# Shaping a minibinder against a Planococcus YrrS family protein

The surface this binder covers is a patch of β-strands on a YrrS family protein from Planococcus. Neighboring methionines give it a greasy center, and the loops around it carry charged and polar side chains.

The target sequence: MINTSWEPIGTKQKGDHVSVYQKNSADWNEKVQAVSYATGLDQNNMYVMMIKNGGGPQKSIATVQSKDESEKYRVHMEWVDGEGWKPVKMDVLKTLNGAY

The starting minibinder, 93 residues long: MKYIAKIYEFEGRDFAILQIYNEKGNPADEDIVKESELKTLKIKILSKDSVLVKIGKKTILARAKDGGGFSPIEDLPKSLKSKMKKKTIEIEN

Predicted starting complex, target first:
Amino acid sequence: MINTSWEPIGTKQKGDHVSVYQKNSADWNEKVQAVSYATGLDQNNMYVMMIKNGGGPQKSIATVQSKDESEKYRVHMEWVDGEGWKPVKMDVLKTLNGAY
Amino acid sequence: MKYIAKIYEFEGRDFAILQIYNEKGNPADEDIVKESELKTLKIKILSKDSVLVKIGKKTILARAKDGGGFSPIEDLPKSLKSKMKKKTIEIEN
């Protein structure tokens, strides 16, 4: 599913940006915020299964599920300089695996 | 040169987690894959920094990057970790 109405979520990060995959970094936490925004899952009800490189220094793909495992999503997001991570595609998954 | 593939399987689940890194420990790729396709996994080393990963119908060119990390397996839900099996495959050119 592609939703063109998503906006970048804002950012506290300054300067030139490349995606960072260290848990609890500012960039990791902002990715989780973007995924929560896109999926509608509250962060307290969300397991982050993976956040990986999405094909470039400003692209990421997150796979998440609700804590009861009934809702599964894959979110593609892109960094917008000065504005933060922007969701650009969300897949509703039957299983956590799959093509992207 | 060599690469290491770690495969995490979860009893009762239809997915597995794949993490591929070079011999220095630099991450090249990670993915959530279909458990039933694991037997199709083929990994070809292209250079010290790059590897071609095939699984199912997917082919991915992955590059090992210094200073990166993998999503932490230890932070997965207890319901998954309690059913986890780890497998390690060493790939040499």

All structures and effects here are computed predictions, assessed at the interface, and none is measured. Each mutant is compared with the parent, meaning the best design so far. Swaps are always in the binder, and target residues are labeled as such.

## The binder's strands and their neighbors

V33→R replaces a valine on the binder's third strand that only grazes target N97. The calculation strongly disfavors it, and no reliable bound arrangement emerges. So faint a contact hardly explains this, though valine suits β-strands and may be supporting the binder's own fold.

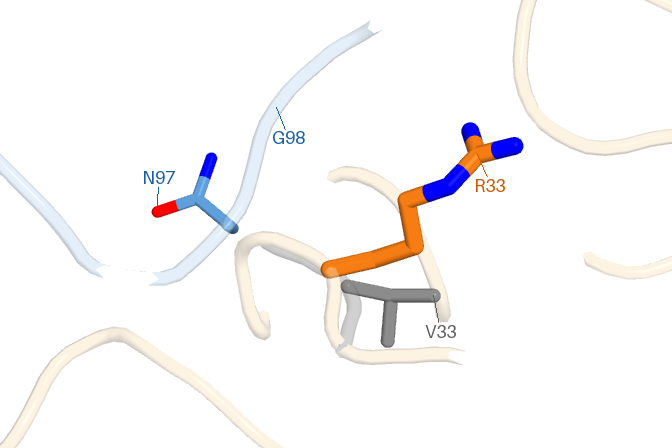
V33→R overlaid on the parent's pose near target N97 and G98, with the old side chain gray, the new one orange and the target blue. Each close-up shows one of several predicted models, with close polar atoms joined by dashes; the text follows the consensus of the predictions, so the two can differ.

F15→A/E30→R changes a ring resting on target M49 and L96, and a glutamate that lies against target M50 while hydrogen-bonding through the backbone to target K52. The pair is predicted to impair binding severely, leaving the pose uncertain. Alanine gives up hydrophobic surface and arginine brings positive charge near a lysine, so either could be responsible.

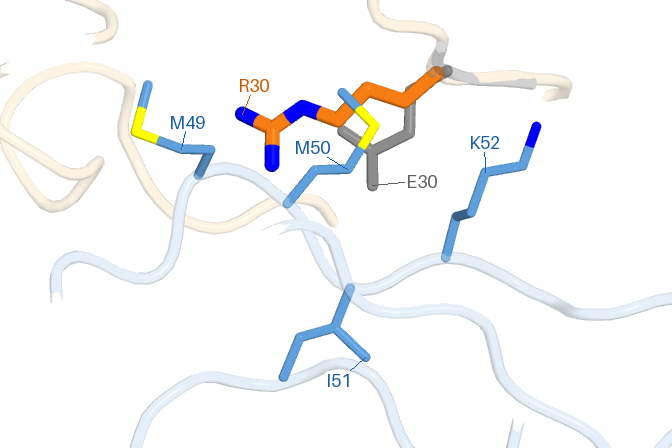
E30→R overlaid on the parent's pose beside target M49, M50, I51 and K52.

S71→D alters a loop serine that touches target M50 and hydrogen-bonds to the backbone of target I51. It is heavily disfavored by the calculation, which cannot place the binder with confidence. A serine hydroxyl can donate a hydrogen bond and aspartate cannot, and a charge is probably costly so close to the target's strand.

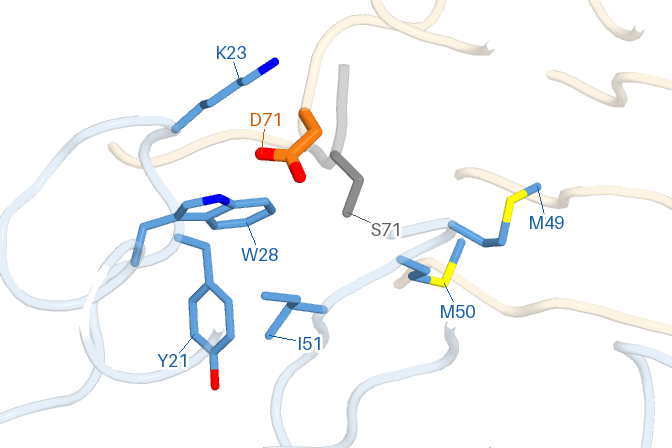
S71→D overlaid on the parent's pose among target Y21, K23, W28, M49, M50 and I51.

## Helix 2 and the contacts around target K52

S79→E swaps a serine in the binder's second helix that just brushes target E69. Predicted binding is essentially unchanged, and the parent stays. The glutamate makes no lasting contact, perhaps because it can turn toward solvent and avoid the like charge.

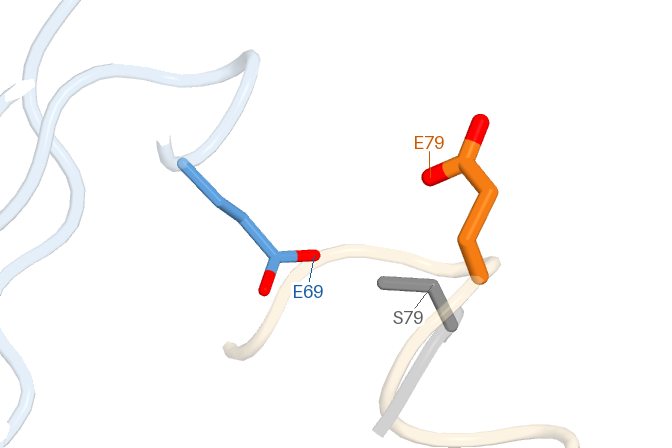
S79→E beside target E69.

E30→S/S79→Y revisits the glutamate by target M50 and K52 and the serine near target E69. This mutant is predicted to improve binding greatly, and it becomes the parent. S30 keeps the backbone bond to target K52, while Y79 packs against target Y47 and hydrogen-bonds to target E69.

The binder's loop also settles differently: D66 and G69 form backbone hydrogen bonds with target N53, and F70 meets target K52, while K34, S71 and P72 lose some packing. Added aromatic contact and less crowding at position 30 are both plausible causes, and this mutant cannot separate them.

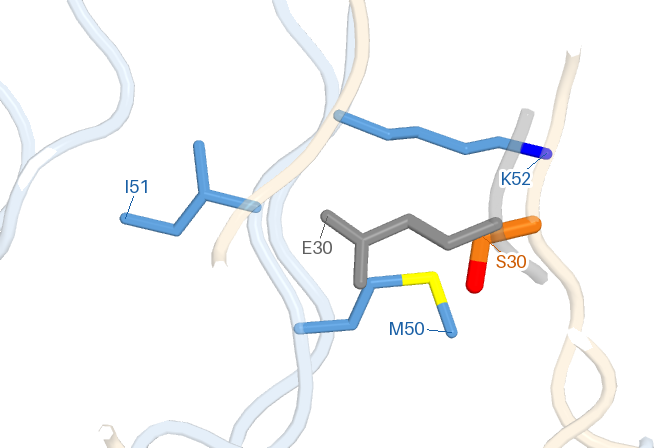
E30→S beside target M50, I51 and K52.

I17→M/D29→E changes an isoleucine at the fringe of target M49 and an aspartate salt-bridged to target K52. The calculation rates it level with the parent, so it is set aside. M17 reaches target M49 and E29 keeps the bridge, but D66 loses its bond to target N53. Either acid seems able to serve the lysine.

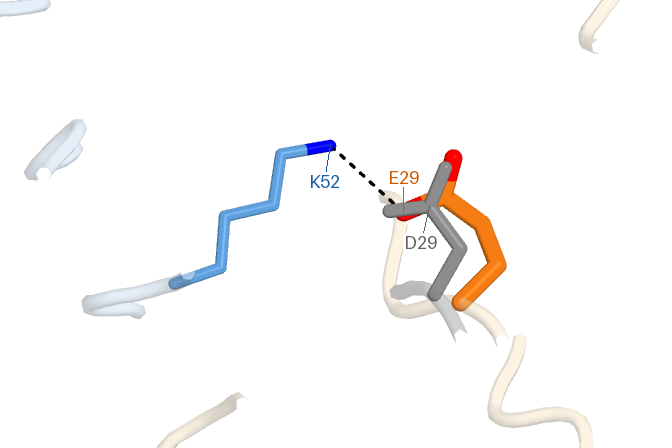
D29→E beside target K52.

F15→I/D66→P replaces the ring on target M49 and L96, along with an aspartate that bonds to target N53 and touches target P57. Little changes in predicted binding, and the parent is retained. I15 only skims target L96, P66 has no persistent contact, and Y79 gains a hydrogen bond to target Q65. The lost contacts may be dispensable here, or offset by that gain.

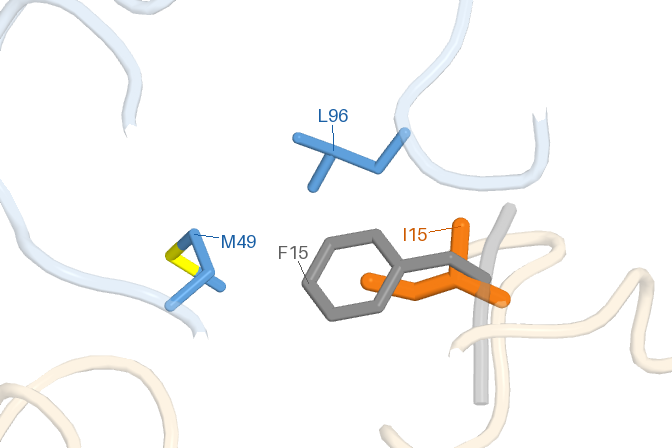
F15→I beside target M49 and L96.

## The loop and helix along the target's strands

S71→I/L80→W changes the serine bonded to the backbone of target I51 and a leucine resting on target M49. The calculation disfavors this by a wide margin, and the binder shifts position. I71 packs on target M50 without serine's hydrogen bonds, while W80 spreads across target M49, Q65, E69 and L96.

Binder F70 and G68 gain contacts, but F15 leaves target M49, and D66 and G69 release target N53. The extra bulk probably displaces the binder, though either swap could be the cause.

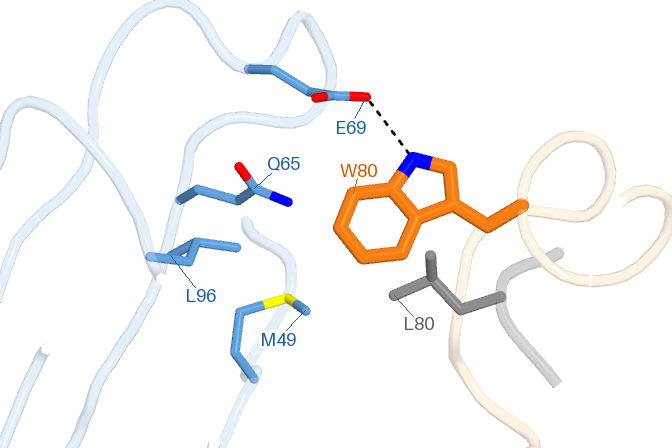
L80→W among target M49, Q65, E69 and L96.

G67→T/Y79→W alters a glycine lightly touching target S19, Y21, N53 and P57, and the tyrosine spanning target Y47 and E69. The predicted effect is neutral, and neither swap is kept. T67 grazes target N53, and W79 packs on both of tyrosine's partners, now hydrogen-bonding to target Y47. Binder D66 and L80 lose contacts, but either aromatic ring appears workable at 79.

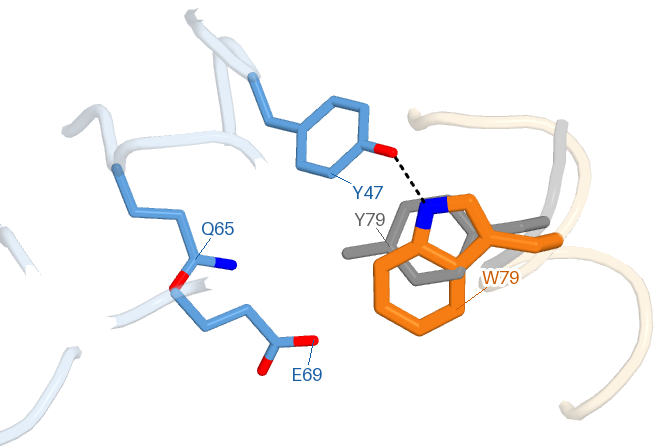
Y79→W beside target Y47, Q65 and E69.

D66→P/F70→Q removes the aspartate by target N53 and P57 and the ring lying against target K52. The mutant is disfavored by the calculation. P66 again has no stable partner, while Q70 still touches the lysine. Since D66→P was tolerated in another pairing, suspicion falls on F70→Q: a ring may cover lysine's hydrocarbon stem better than an amide does.

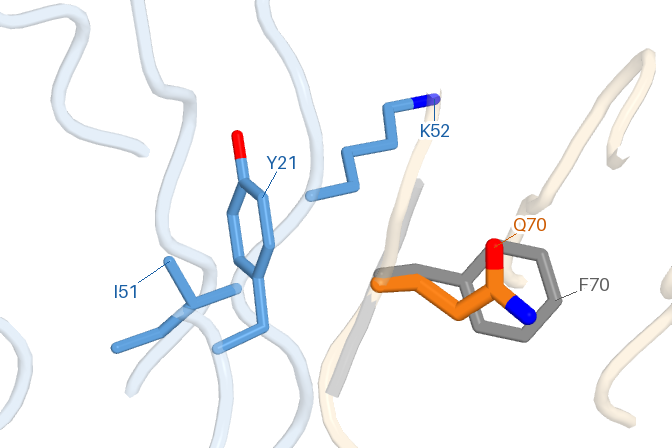
F70→Q beside target Y21, I51 and K52.

D75→N/L80→I changes a loop aspartate lying against target K23 and the leucine on target M49. Together they are predicted to improve binding, giving a new parent. N75 hydrogen-bonds to the backbone of target Y21 and packs on target K23 and W28, while I80 reaches target Y47 as well as M49. Binder D66 and Y79 lose their hydrogen bonds to target N53 and E69, respectively. An amide that can donate to backbone and a better-fitting branched side chain could both contribute.

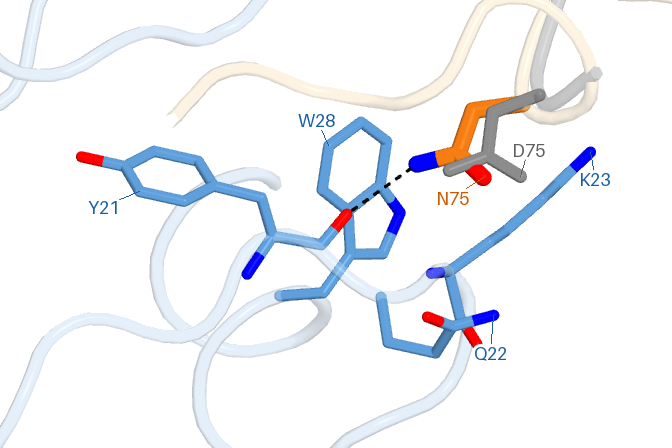
D75→N among target Y21, Q22, K23 and W28.

## The face over target M49, M50 and L96

R13→M/S30→H replaces the arginine salt-bridged to target E69 and the serine by target M50 and K52. Predicted binding falls sharply, with no dependable pose. Methionine cannot make the salt bridge, and a rigid histidine ring may fit poorly where serine and the more flexible glutamate both sit. Their effects cannot be untangled.

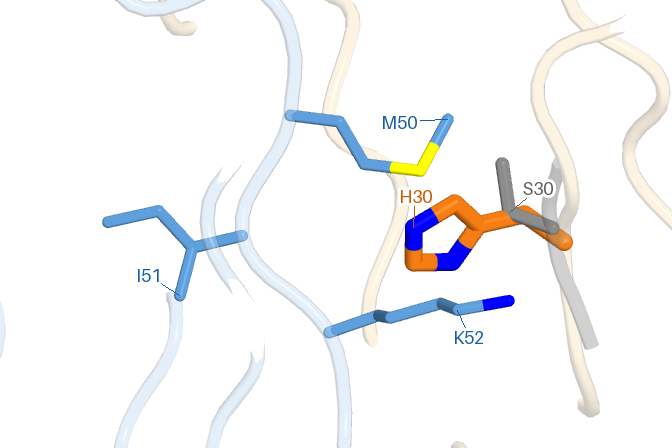
S30→H overlaid on the parent's pose beside target M50, I51 and K52.

I32→Y/K34→I changes an isoleucine nestled among target M50, T63, L96 and N97, and a lysine leaning on target N97. The calculation strongly disfavors the pair and finds no convincing way to dock it. Tyrosine may be too large for the isoleucine's niche, although the lysine swap could also matter.

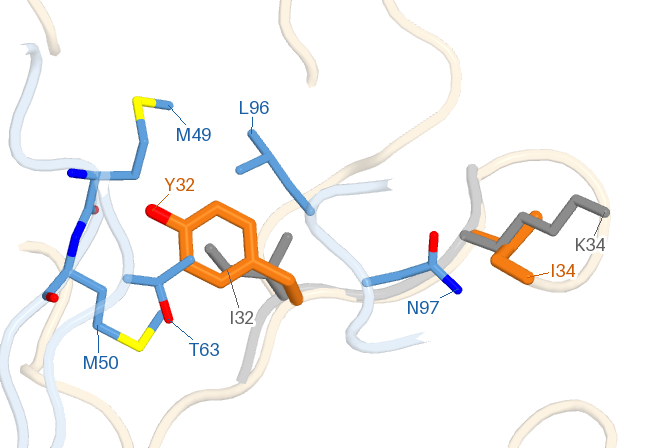
I32→Y/K34→I overlaid on the parent's pose near target M49, M50, T63, L96 and N97.

F15→L/K34→Q swaps the ring over target M49 and L96 and the same lysine on target N97. This is predicted to impair binding. L15 packs on target L96 and N97, and Q34 scarcely reaches the latter. Binder F10 moves onto target M49, but both position 15 and I80 lose it. Poorer cover of that methionine may matter, though F15→I also gave up this contact, with no net penalty, in an earlier parent.

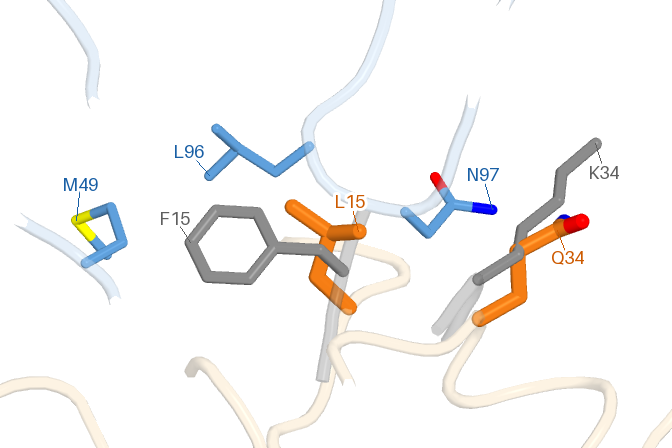
F15→L/K34→Q beside target M49, L96 and N97.

## The rim at target N53, K23 and K52

G69→Q adds a side chain to a binder glycine whose backbone pairs with that of target N53. The calculation favors it, and it becomes the parent. The same backbone bond remains and no new contact appears, so the contacts do not explain the gain. Glutamine might make the loop less floppy.

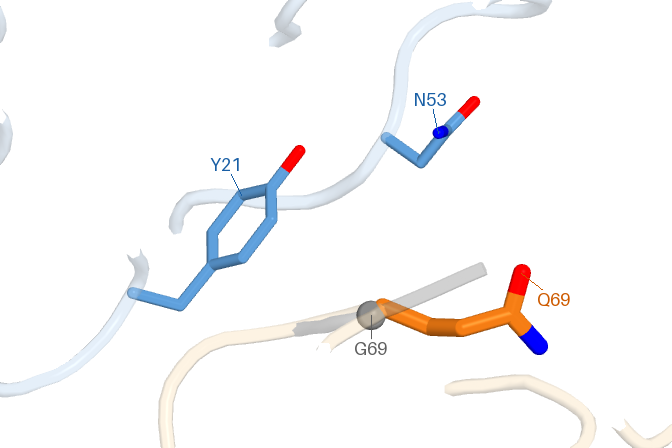
G69→Q beside target Y21 and N53.

N75→E replaces an asparagine that now hydrogen-bonds to the backbone of target Y21 and K23 and packs on target K23 and W28. The predicted harm to binding is large. E75 keeps only the packing on target K23, and a new hydrogen bond from binder Q69 to target N53 does not compensate. Glutamate cannot donate as the amide does, and its extra length may make it a worse fit than the original aspartate.

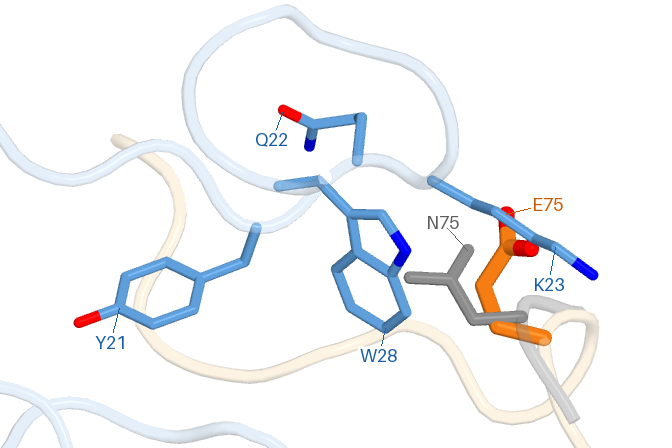
N75→E among target Y21, Q22, K23 and W28.

D29→E/K34→Q changes the acid paired with target K52 and the lysine on target N97. The calculation shows no real preference, so the parent stands. E29 holds the salt bridge, and Q34 again makes only glancing contact. Because K34→Q passes here, F15→L looks the likelier source of the earlier loss.

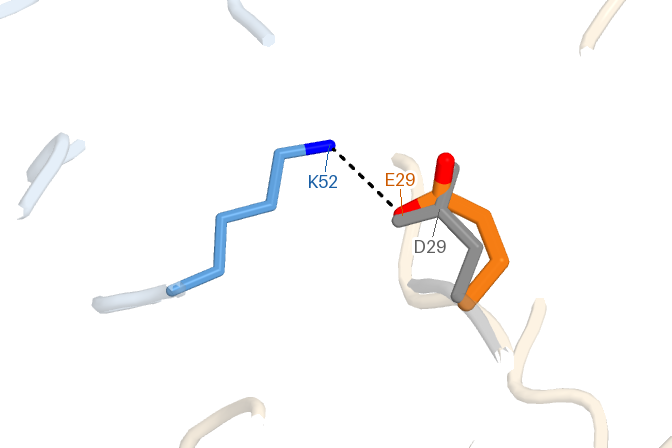
D29→E beside target K52.

## Strand 3 and the loop at target W28

V33→F/N75→K alters the valine at the edge of target N97 and the asparagine tucked against target Y21, K23 and W28. It is heavily disfavored by the calculation, and its placement is unresolved. Lysine brings length and positive charge next to target K23, but position 33 has also fared badly with a bulky replacement, so both swaps are suspect.

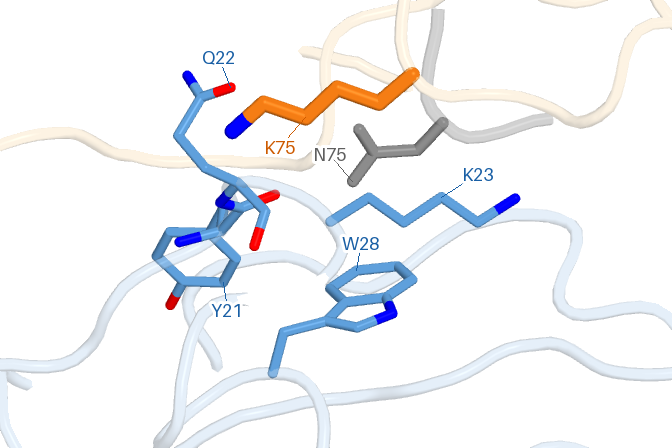
N75→K overlaid on the parent's pose among target Y21, Q22, K23 and W28.

I32→W replaces the isoleucine seated on target M50, T63 and L96. This swap is predicted to impair binding substantially. W32 contacts target M49, M50 and Y100 instead. Binder Y79 regains its bond to target E69, but F15 loses target M49 and N75 loses its bonds to the target backbone. As suspected for tyrosine, the ring seems too big, disturbing contacts well beyond its own site.

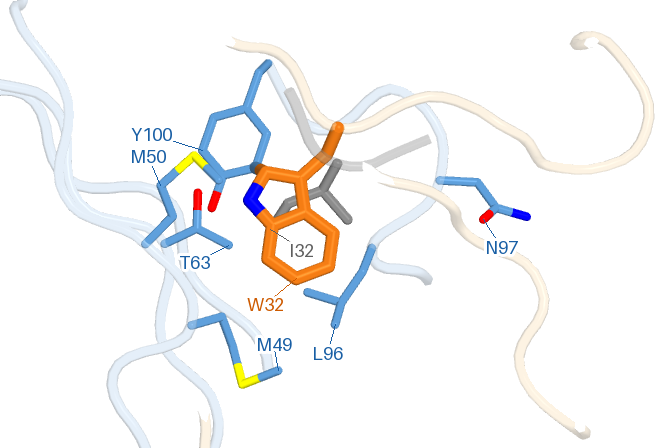
I32→W among target M49, M50, T63, L96, N97 and Y100.

## What this target wants from a binder

The best design overall carries E30→S/G69→Q/D75→N/S79→Y/L80→I. The calculation favors it greatly over the start and is confident in its interface.

Its sequence: MKYIAKIYEFEGRDFAILQIYNEKGNPADSDIVKESELKTLKIKILSKDSVLVKIGKKTILARAKDGGQFSPIENLPKYIKSKMKKKTIEIEN

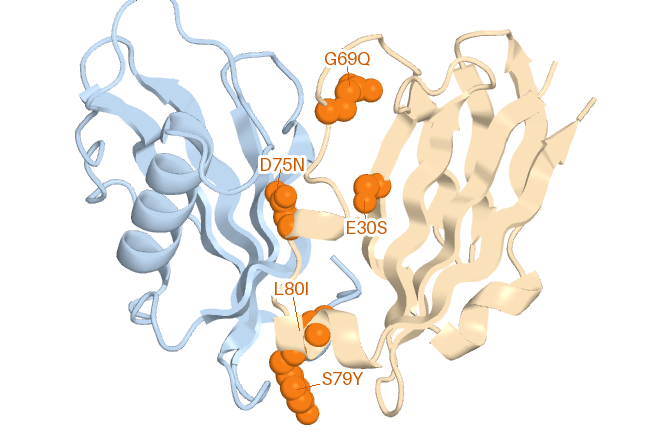
The final complex, with the target pale blue, the binder pale orange and the side chains that differ from the start as orange spheres.

The predictions favor close-fitting hydrophobic cover at the center. Binder I32 sits on target M50, T63 and L96, while F15, L76 and I80 cover target M49. An aromatic residue at binder position 79 suits target Y47, and the ring of F70 appears useful against target K52.

Around that center, they favor compact polar residues that bond with the target's backbone: binder S71 to target I51, and binder N75 to target Y21 and K23. Binder S30 and Q69 use their own backbones to hold target K52 and N53. Salt bridges complete the rim, from binder R13 to target E69 and from either acid at binder position 29 to target K52.

The predictions argue against large rings at binder position 32, arginine at 33, aspartate at 71 and glutamate at 75. Evidence from paired swaps, which is less certain, also counts against arginine or histidine at 30, phenylalanine at 33, isoleucine at 71, lysine at 75 and tryptophan at 80. Added bulk tends to be disfavored wherever it costs the binder its hydrogen bonds to the target's backbone.